Biochemist: The target is a STAS domain-containing protein from a Vulcanimicrobiota bacterium, with this sequence: MKTKTTKVQIFASDLLDIERDEARIDAIVDRHTERVVVDIAELSILDVGRMRSLVALLRRSRAHGIEFSVRTSHDEVRRQLALTGLDRILEIDGDSAA

The starting design is an 87-residue minibinder: NEEEEDKEMKEMLIELLKKVKKGEISPEEAEKTILEIMSKSADPEFKEWFRKEFRKSAKKGKAREFLIAFLEILISVVQDKIDRRRQ

In silico complex, binder last:
């Protein structure tokens, strides 16, 4: 049985929880999950620990064919993602929905 | 050839990651090596951001942990470039 498209939304504090305990990723990325959205719009700066968690989530999501995107609002965070090259491997939600 | 260059970069980053994890290279030497490896593909702003983040982590006594996390990020970025070329 499959509910409709299963979307998991996580936030900035969840990324820190993953950094402390990577087993948290297994609860997020499983066979029920069809899309993961990481909402870090509240962050004005993105630390390396959270960047590491984003990459770990991305790689796990791609391994399972799960859609993955990141929602941001602060220009500094977008600049950090661009400077690291992560903006080229992450789908950044910055435009209106279709 | 660009694919071969990316594979070589990935291998260098993986070897450096192993050395950092084993304590076979000082954090300061690893920072310098990362900057040399990145010099072909990274903006000057990114290199400056990396230097600042390294200094912040080193002040907290966490330079090694920072470098491990950062190297894992770089390896993932380079691997993604390789994967995209195969499409």
């Amino acid at each position: 049985m499959k509910t409709k498209t299963t979307k998991v939304q996580i936030f900035a504090s969840d990324l820190l929880d993953i950094e402390r305990d990577e087993a948290r990723i297994d609860a997020i990325v499983d066979r029920h999950t069809e899309r993961v959205v990481v909402d870090i719009a509240e962050l004005s700066i993105l630390d390396v620990g959270r960047m590491r968690s984003l990459v770990a989530l991305l790689r796990r999501s791609r391994a399972h064919g799960i859609e993955f995107s990141v929602r941001t609002s602060h220009d500094e965070v977008r600049r950090q993602l661009a400077l690291t090259g992560l903006d080229r491997i992450l789908e950044i939600d910055g435009d209106s929905a279709a | 050839n660009e694919e071969e260059e990316d594979k070589e970069m990935k291998e260098m980053l993986i070897e450096l990651l192993k050395k950092v994890k084993k304590g076979e290279i000082s954090p300061e030497e690893a920072e310098k090596t990362i900057l040399e490896i990145m010099s072909k593909s990274a903006d000057p702003e990114f290199k400056e951001w990396f230097r600042k983040e390294f200094r912040k982590s080193a002040k907290k006594g966490k330079a090694r942990e920072f470098l491990i996390a950062f190297l894992e990020i770089l390896i993932s970025v380079v691997q993604d470039k390789i994967d995209r070329r195969r499409q």

What is the site like?

Structural biologist: It is mostly helical. Target residues V48, M51, V55, L58, L83, L86 and I89 offer nonpolar surface, alongside T84 and the loop residue G85. The polar side chains include E76, Q80 and many arginines: R52, R59, R62, R79 and R88. Every structure and outcome here reflects a computed picture of the interface, not a measurement.

Biochemist: What does I73A do, in the binder's fourth helix?

Structural biologist: It is predicted to bind worse than the start. Neither design can be placed reliably on the target, so there are no contacts to compare. Alanine removes most of a hydrophobic side chain, which may be the cost.

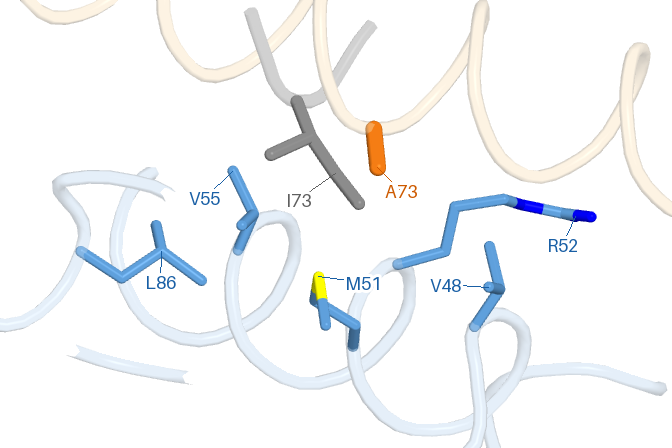
I73A, with the old side chain in gray, the new one in orange, and target residues V48, M51, R52, V55 and L86 in blue. Here and below, any dashes link polar atoms that lie close in one sampled model; some don't hold up in repeat predictions, and the text doesn't count them.

Biochemist: And S76G, a turn further along?

Structural biologist: Predicted binding is about the same. The glycine only grazes target V55 and R59, and has no side chain to pack against them. Serine stays.

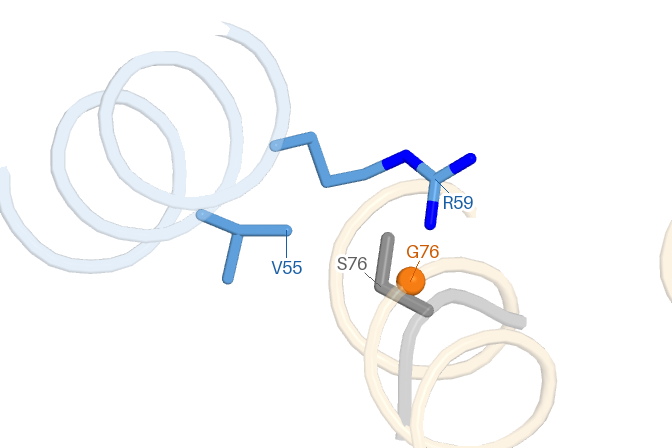
S76G beside target V55 and R59.

Biochemist: What about K81W, in the same helix?

Structural biologist: It makes no real difference to predicted binding. A large aromatic ring replaces a positive charge, but the binder's placement remains uncertain, and the substitution is dropped.

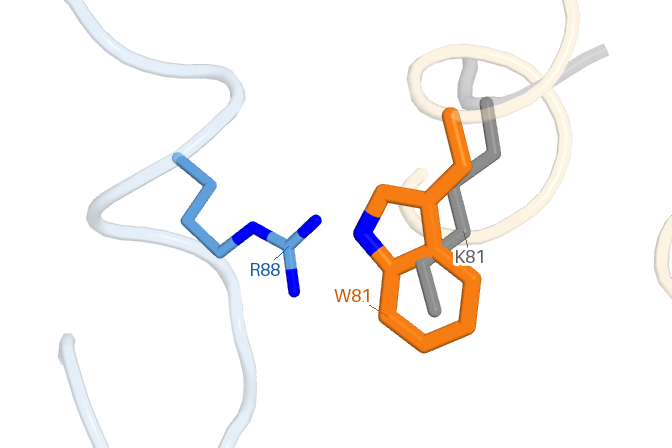
K81W with target R88.

Biochemist: And R84Y, near that helix's end?

Structural biologist: This variant is also expected to bind about as well as the start. Trading another positive residue for an aromatic one still yields no dependable pose, so arginine remains.

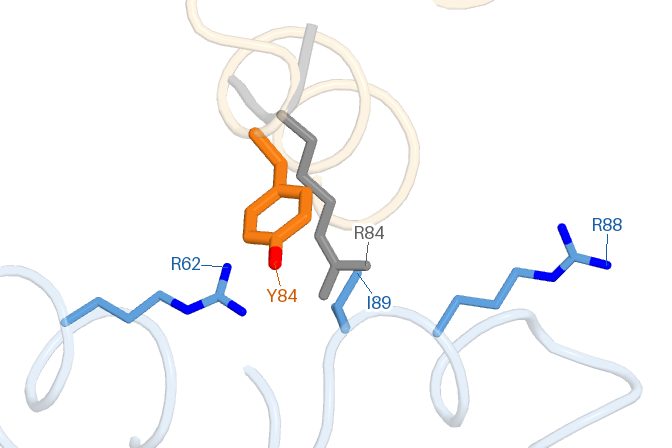
R84Y with target R62, R88 and I89.

Biochemist: How does I73E fare?

Structural biologist: It is predicted to bind worse. Again the pose is too uncertain to interpret, but since alanine and glutamate both lose to isoleucine, I infer that position 73 prefers some nonpolar bulk. The start is still the best design so far.

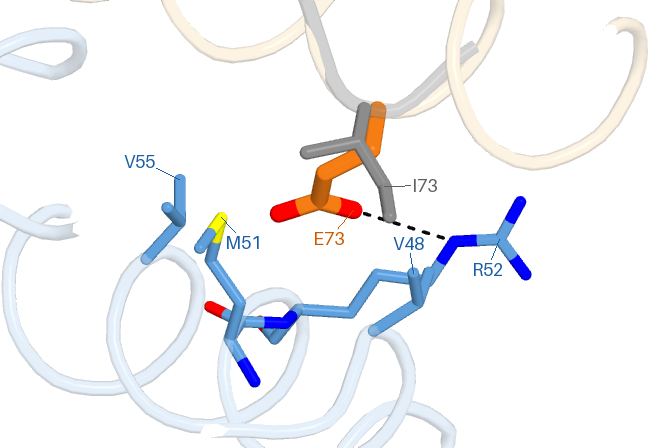
I73E with target V48, M51, R52 and V55, the old binder laid onto the new pose.

Biochemist: What happens with E53P, in the third helix?

Structural biologist: That one is predicted to bind better, and it becomes the best design so far. The binder now takes a defined position, although P53 makes no lasting contact with the target. Proline lacks a backbone amide hydrogen and often bends or breaks a helix, so it might change how neighboring residues are presented. The contacts themselves don't explain the gain.

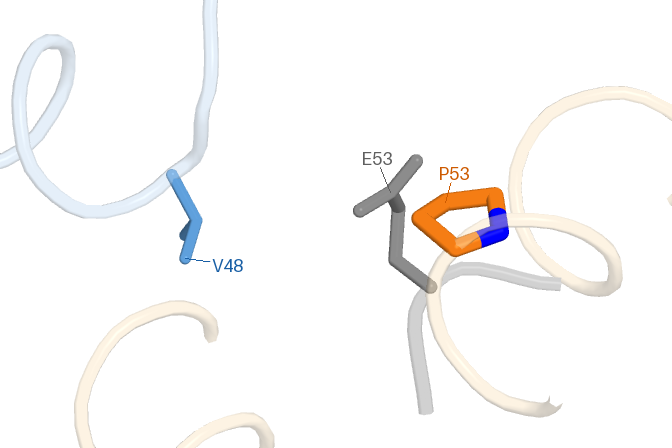
E53P with target V48.

Biochemist: With P53 in place, what about I14E+E45Q?

Structural biologist: The pair is predicted to bind worse and is not kept. Position 14, in the first helix, has no stable target contact either way. In the third helix, binder E45 forms a salt bridge with target R79, whereas Q45 hydrogen-bonds to that arginine and rests against it without a complementary charge. Binder W49 also loses its contact with R79, and binder F70 its contact with target T84. The missing salt bridge is a plausible cause, but a charge at position 14 could also disturb the binder's fold, and the two can't be separated.

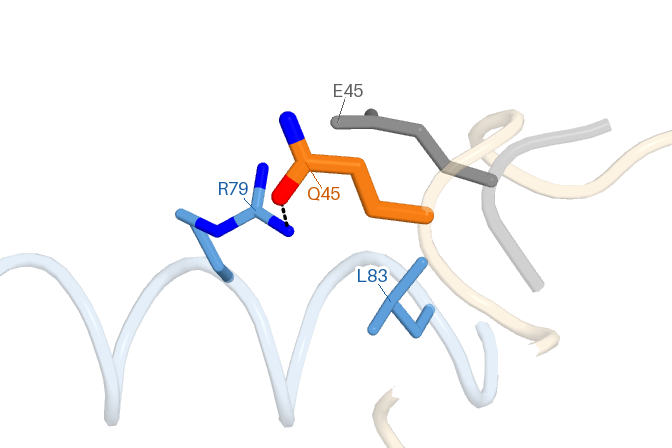
E45Q with target R79 and L83.

Biochemist: What does D6Y do, in the first helix?

Structural biologist: The prediction is far worse binding. D6 has no consistent contact with the target, yet with tyrosine there the complex loses its reliable pose. An acidic residue near a helix's start can stabilize it, so the effect may be indirect, but that is conjecture. Aspartate stays.

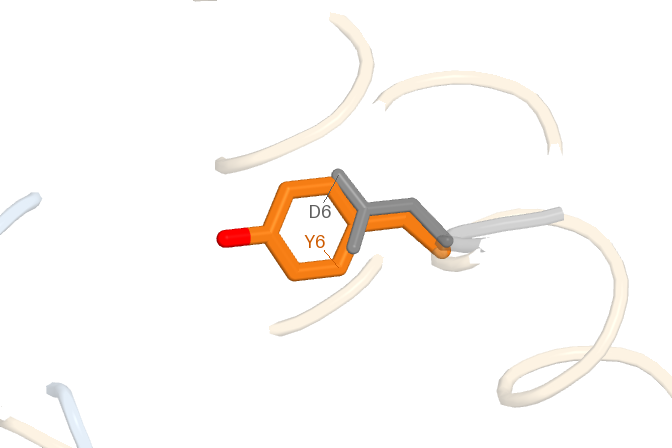
D6Y, with the variant laid onto the earlier design's pose and no target residue close enough to draw.

Biochemist: And V77S, in the fourth helix?

Structural biologist: It too is predicted to bind far worse. Binder V77 sits against target G85 and L86, and with serine the binder has no trustworthy placement. A small hydroxyl group is probably a poor replacement for valine's nonpolar surface there. The best design so far still carries only E53P.

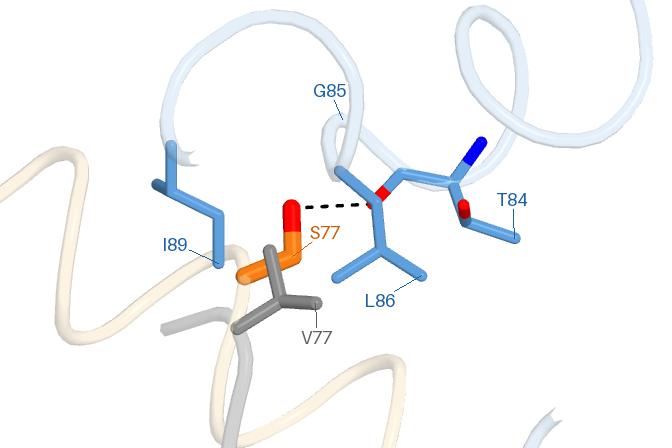
V77S with target T84, G85, L86 and I89.

Biochemist: What comes of I73V+D83E, both in that helix?

Structural biologist: This variant is predicted to bind far better, and both substitutions carry forward. V73 lies against target M51, R52 and L86, just as isoleucine does, while neither residue at binder position 83 holds a steady contact. Valine is one carbon smaller but still branched and nonpolar, so it may fit more comfortably without alanine's loss of bulk or glutamate's charge. Glutamate, meanwhile, generally suits a helix better than aspartate does. Either substitution, or both, could be responsible.

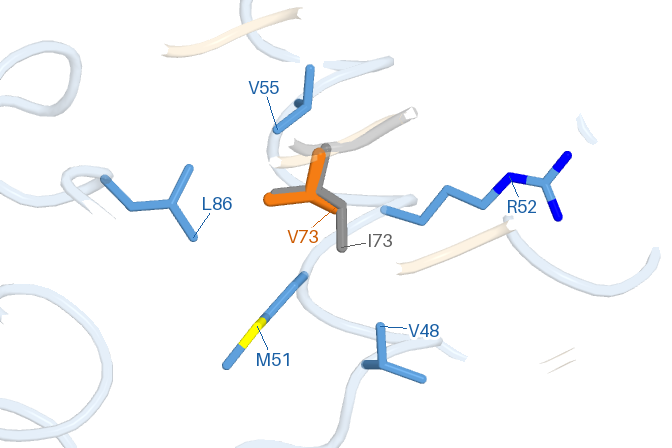
I73V with target V48, M51, R52, V55 and L86.

Biochemist: How about F66Y, earlier in the fourth helix?

Structural biologist: Predicted binding is far worse, so phenylalanine stays. Both rings contact target V48, and the variant even gains a contact between binder S76 and target V55, so the contacts alone don't account for it. Perhaps the added hydroxyl ends up in nonpolar surroundings without a hydrogen-bond partner.

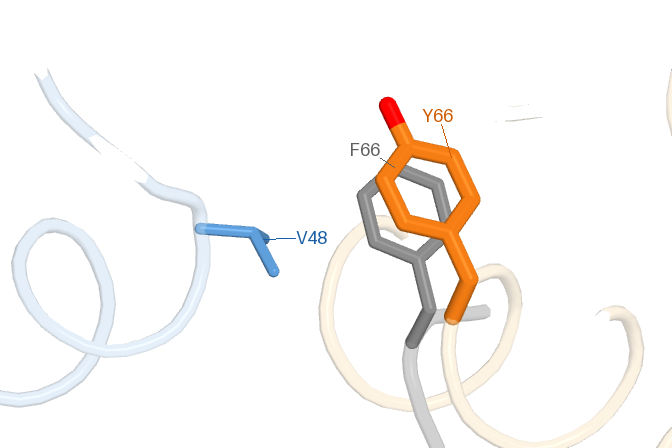
F66Y with target V48.

Biochemist: And D80E, further along that helix?

Structural biologist: It is predicted to bind better, making it the best design so far. Binder D80 forms a salt bridge with target R62 and leans on I89. E80 keeps both interactions and adds a salt bridge to target R59, probably because the extra methylene extends its reach. Binder V77 and R84 also come into contact with I89, and R84 hydrogen-bonds to its backbone.

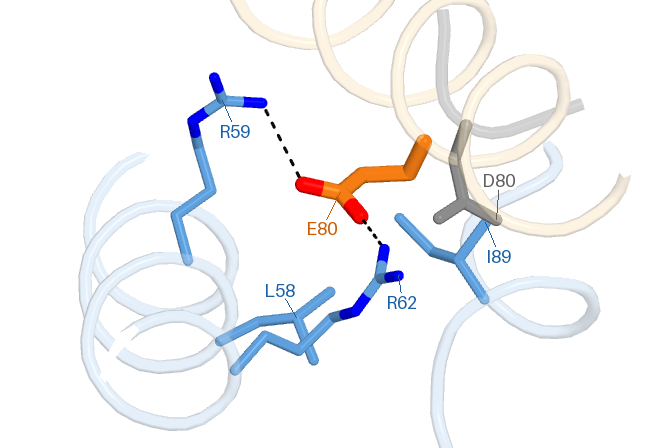
D80E with target L58, R59, R62 and I89.

Biochemist: What does the charge reversal E2R do?

Structural biologist: It leaves predicted binding essentially unchanged. Neither side chain engages the target from this spot at the start of the first helix, so its charge seems to matter little. E2 is retained.

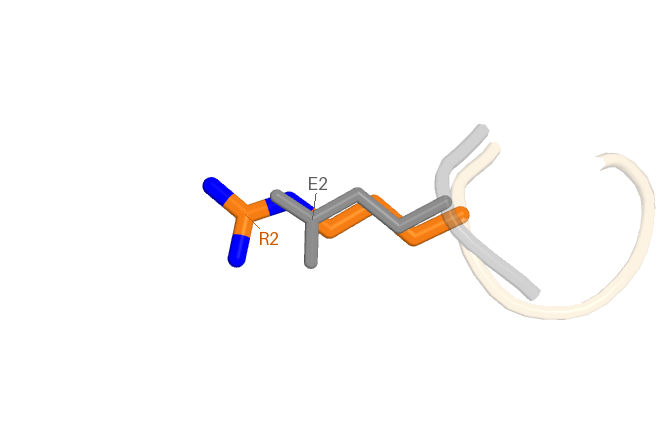
E2R, with no target residue near enough to draw.

Biochemist: And K59G, in the binder's third helix?

Structural biologist: That variant is predicted to bind far worse and is set aside. Neither lysine nor glycine has a stable target contact, but the pose shifts: binder W49 loses target R79, and binder A69 loses target R52. Glycine tends to destabilize helices, so it may loosen the framework that positions those residues.

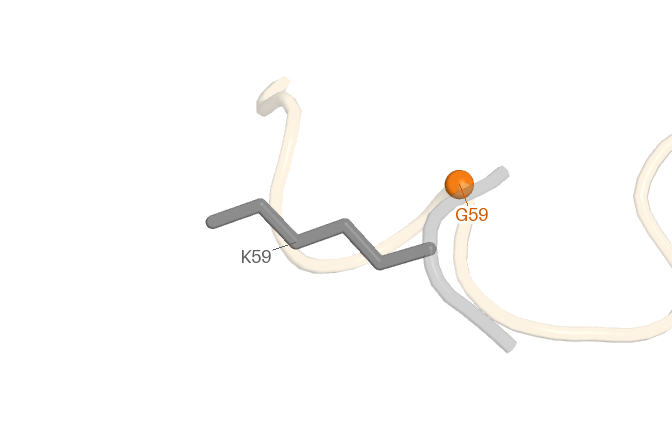
K59G, with the old binder laid onto the new pose and no target residue close enough to draw.

Biochemist: What about D6Y+S76L?

Structural biologist: Together they are predicted to bind far worse, and neither is kept. Position 6 still doesn't engage the target. Binder S76 rests on target V55, and leucine reaches R59 as well. Elsewhere, binder W49 loses target R79, binder A69 loses target V48, and binder R84 loses its hydrogen bond to the target's I89 backbone. Leucine might crowd the interface, but D6Y is very damaging by itself in an earlier design and could explain the whole result.

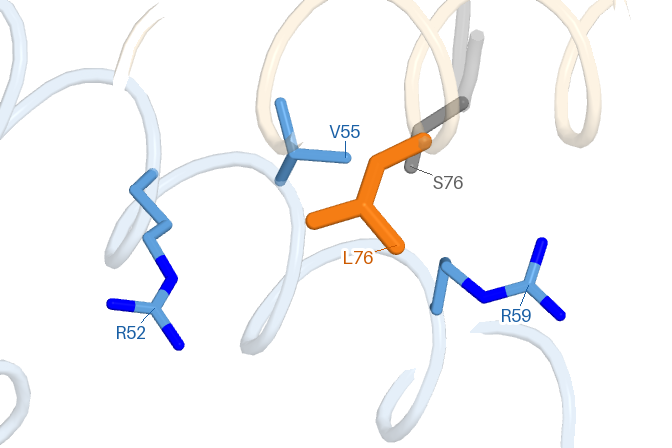
S76L with target R52, V55 and R59.

Biochemist: How does E83S fare, in the fourth helix?

Structural biologist: It is predicted to bind about equally well, so glutamate stays. Binder E83 only brushes target R59 and R62, and serine gives up those marginal contacts at no evident cost. That hints that valine matters more in I73V+D83E, although simply removing aspartate might also help.

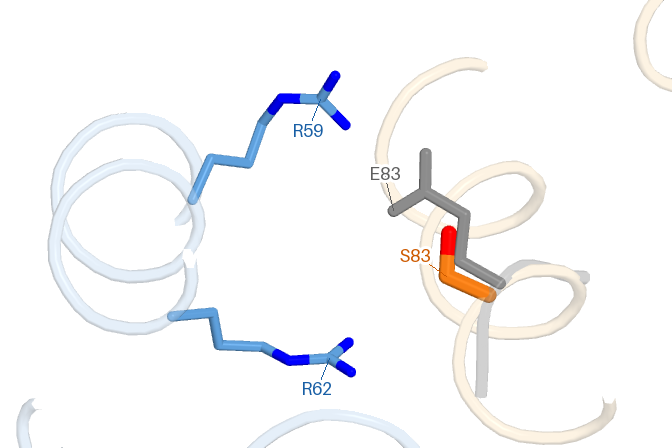
E83S with target R59 and R62.

Biochemist: Which design comes out best overall?

Structural biologist: The one carrying E53P+I73V+D80E+D83E. It is predicted to bind far better than the start, with a confidently modelled interface. Its sequence is: NEEEEDKEMKEMLIELLKKVKKGEISPEEAEKTILEIMSKSADPEFKEWFRKPFRKSAKKGKAREFLIAFLEVLISVVQEKIERRRQ

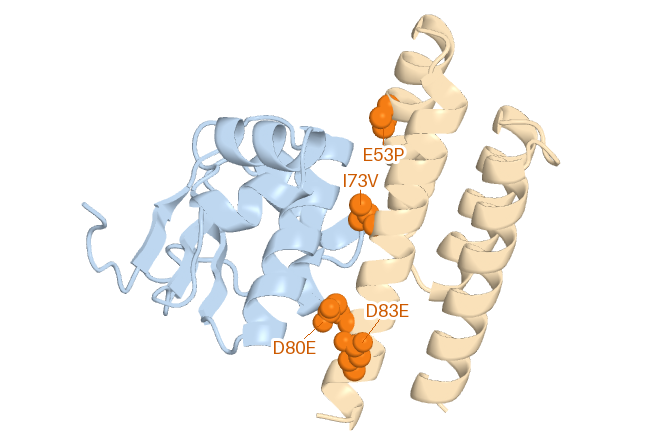
The whole final complex, with the target in pale blue, the binder in pale orange, and side chains that differ from the start as orange spheres.

Biochemist: So what does this target want from a binder?

Structural biologist: The predictions favor a nonpolar helical face bordered by acidic residues. On the binder's fourth helix, F66, A69 and F70 cover target V48, V73 meets M51 and R52, and V77 meets G85, L86 and I89. Phenylalanine is preferred to tyrosine at 66, and branched nonpolar side chains suit 73 and 77. From the third helix, W49 spans target M51, R79, Q80, L83 and T84, while binder F46 and the loop residue D43 also lie against L83.

The acids pair with the target's arginines: binder E45 with R79, E72 with R52, and E80 with both R59 and R62. Position 80 has the clearest support, with glutamate beating aspartate. Positions such as 49, 70 and 72 are never varied, so their roles rest on modelled contacts alone.

The predictions disfavor alanine or glutamate at binder position 73, serine at 77 and, less certainly, removing the charge at 45 or adding bulk at 76. Residues without target contacts matter too: proline is favored at 53, while tyrosine at 6 and glycine at 59 are each predicted to make binding far worse.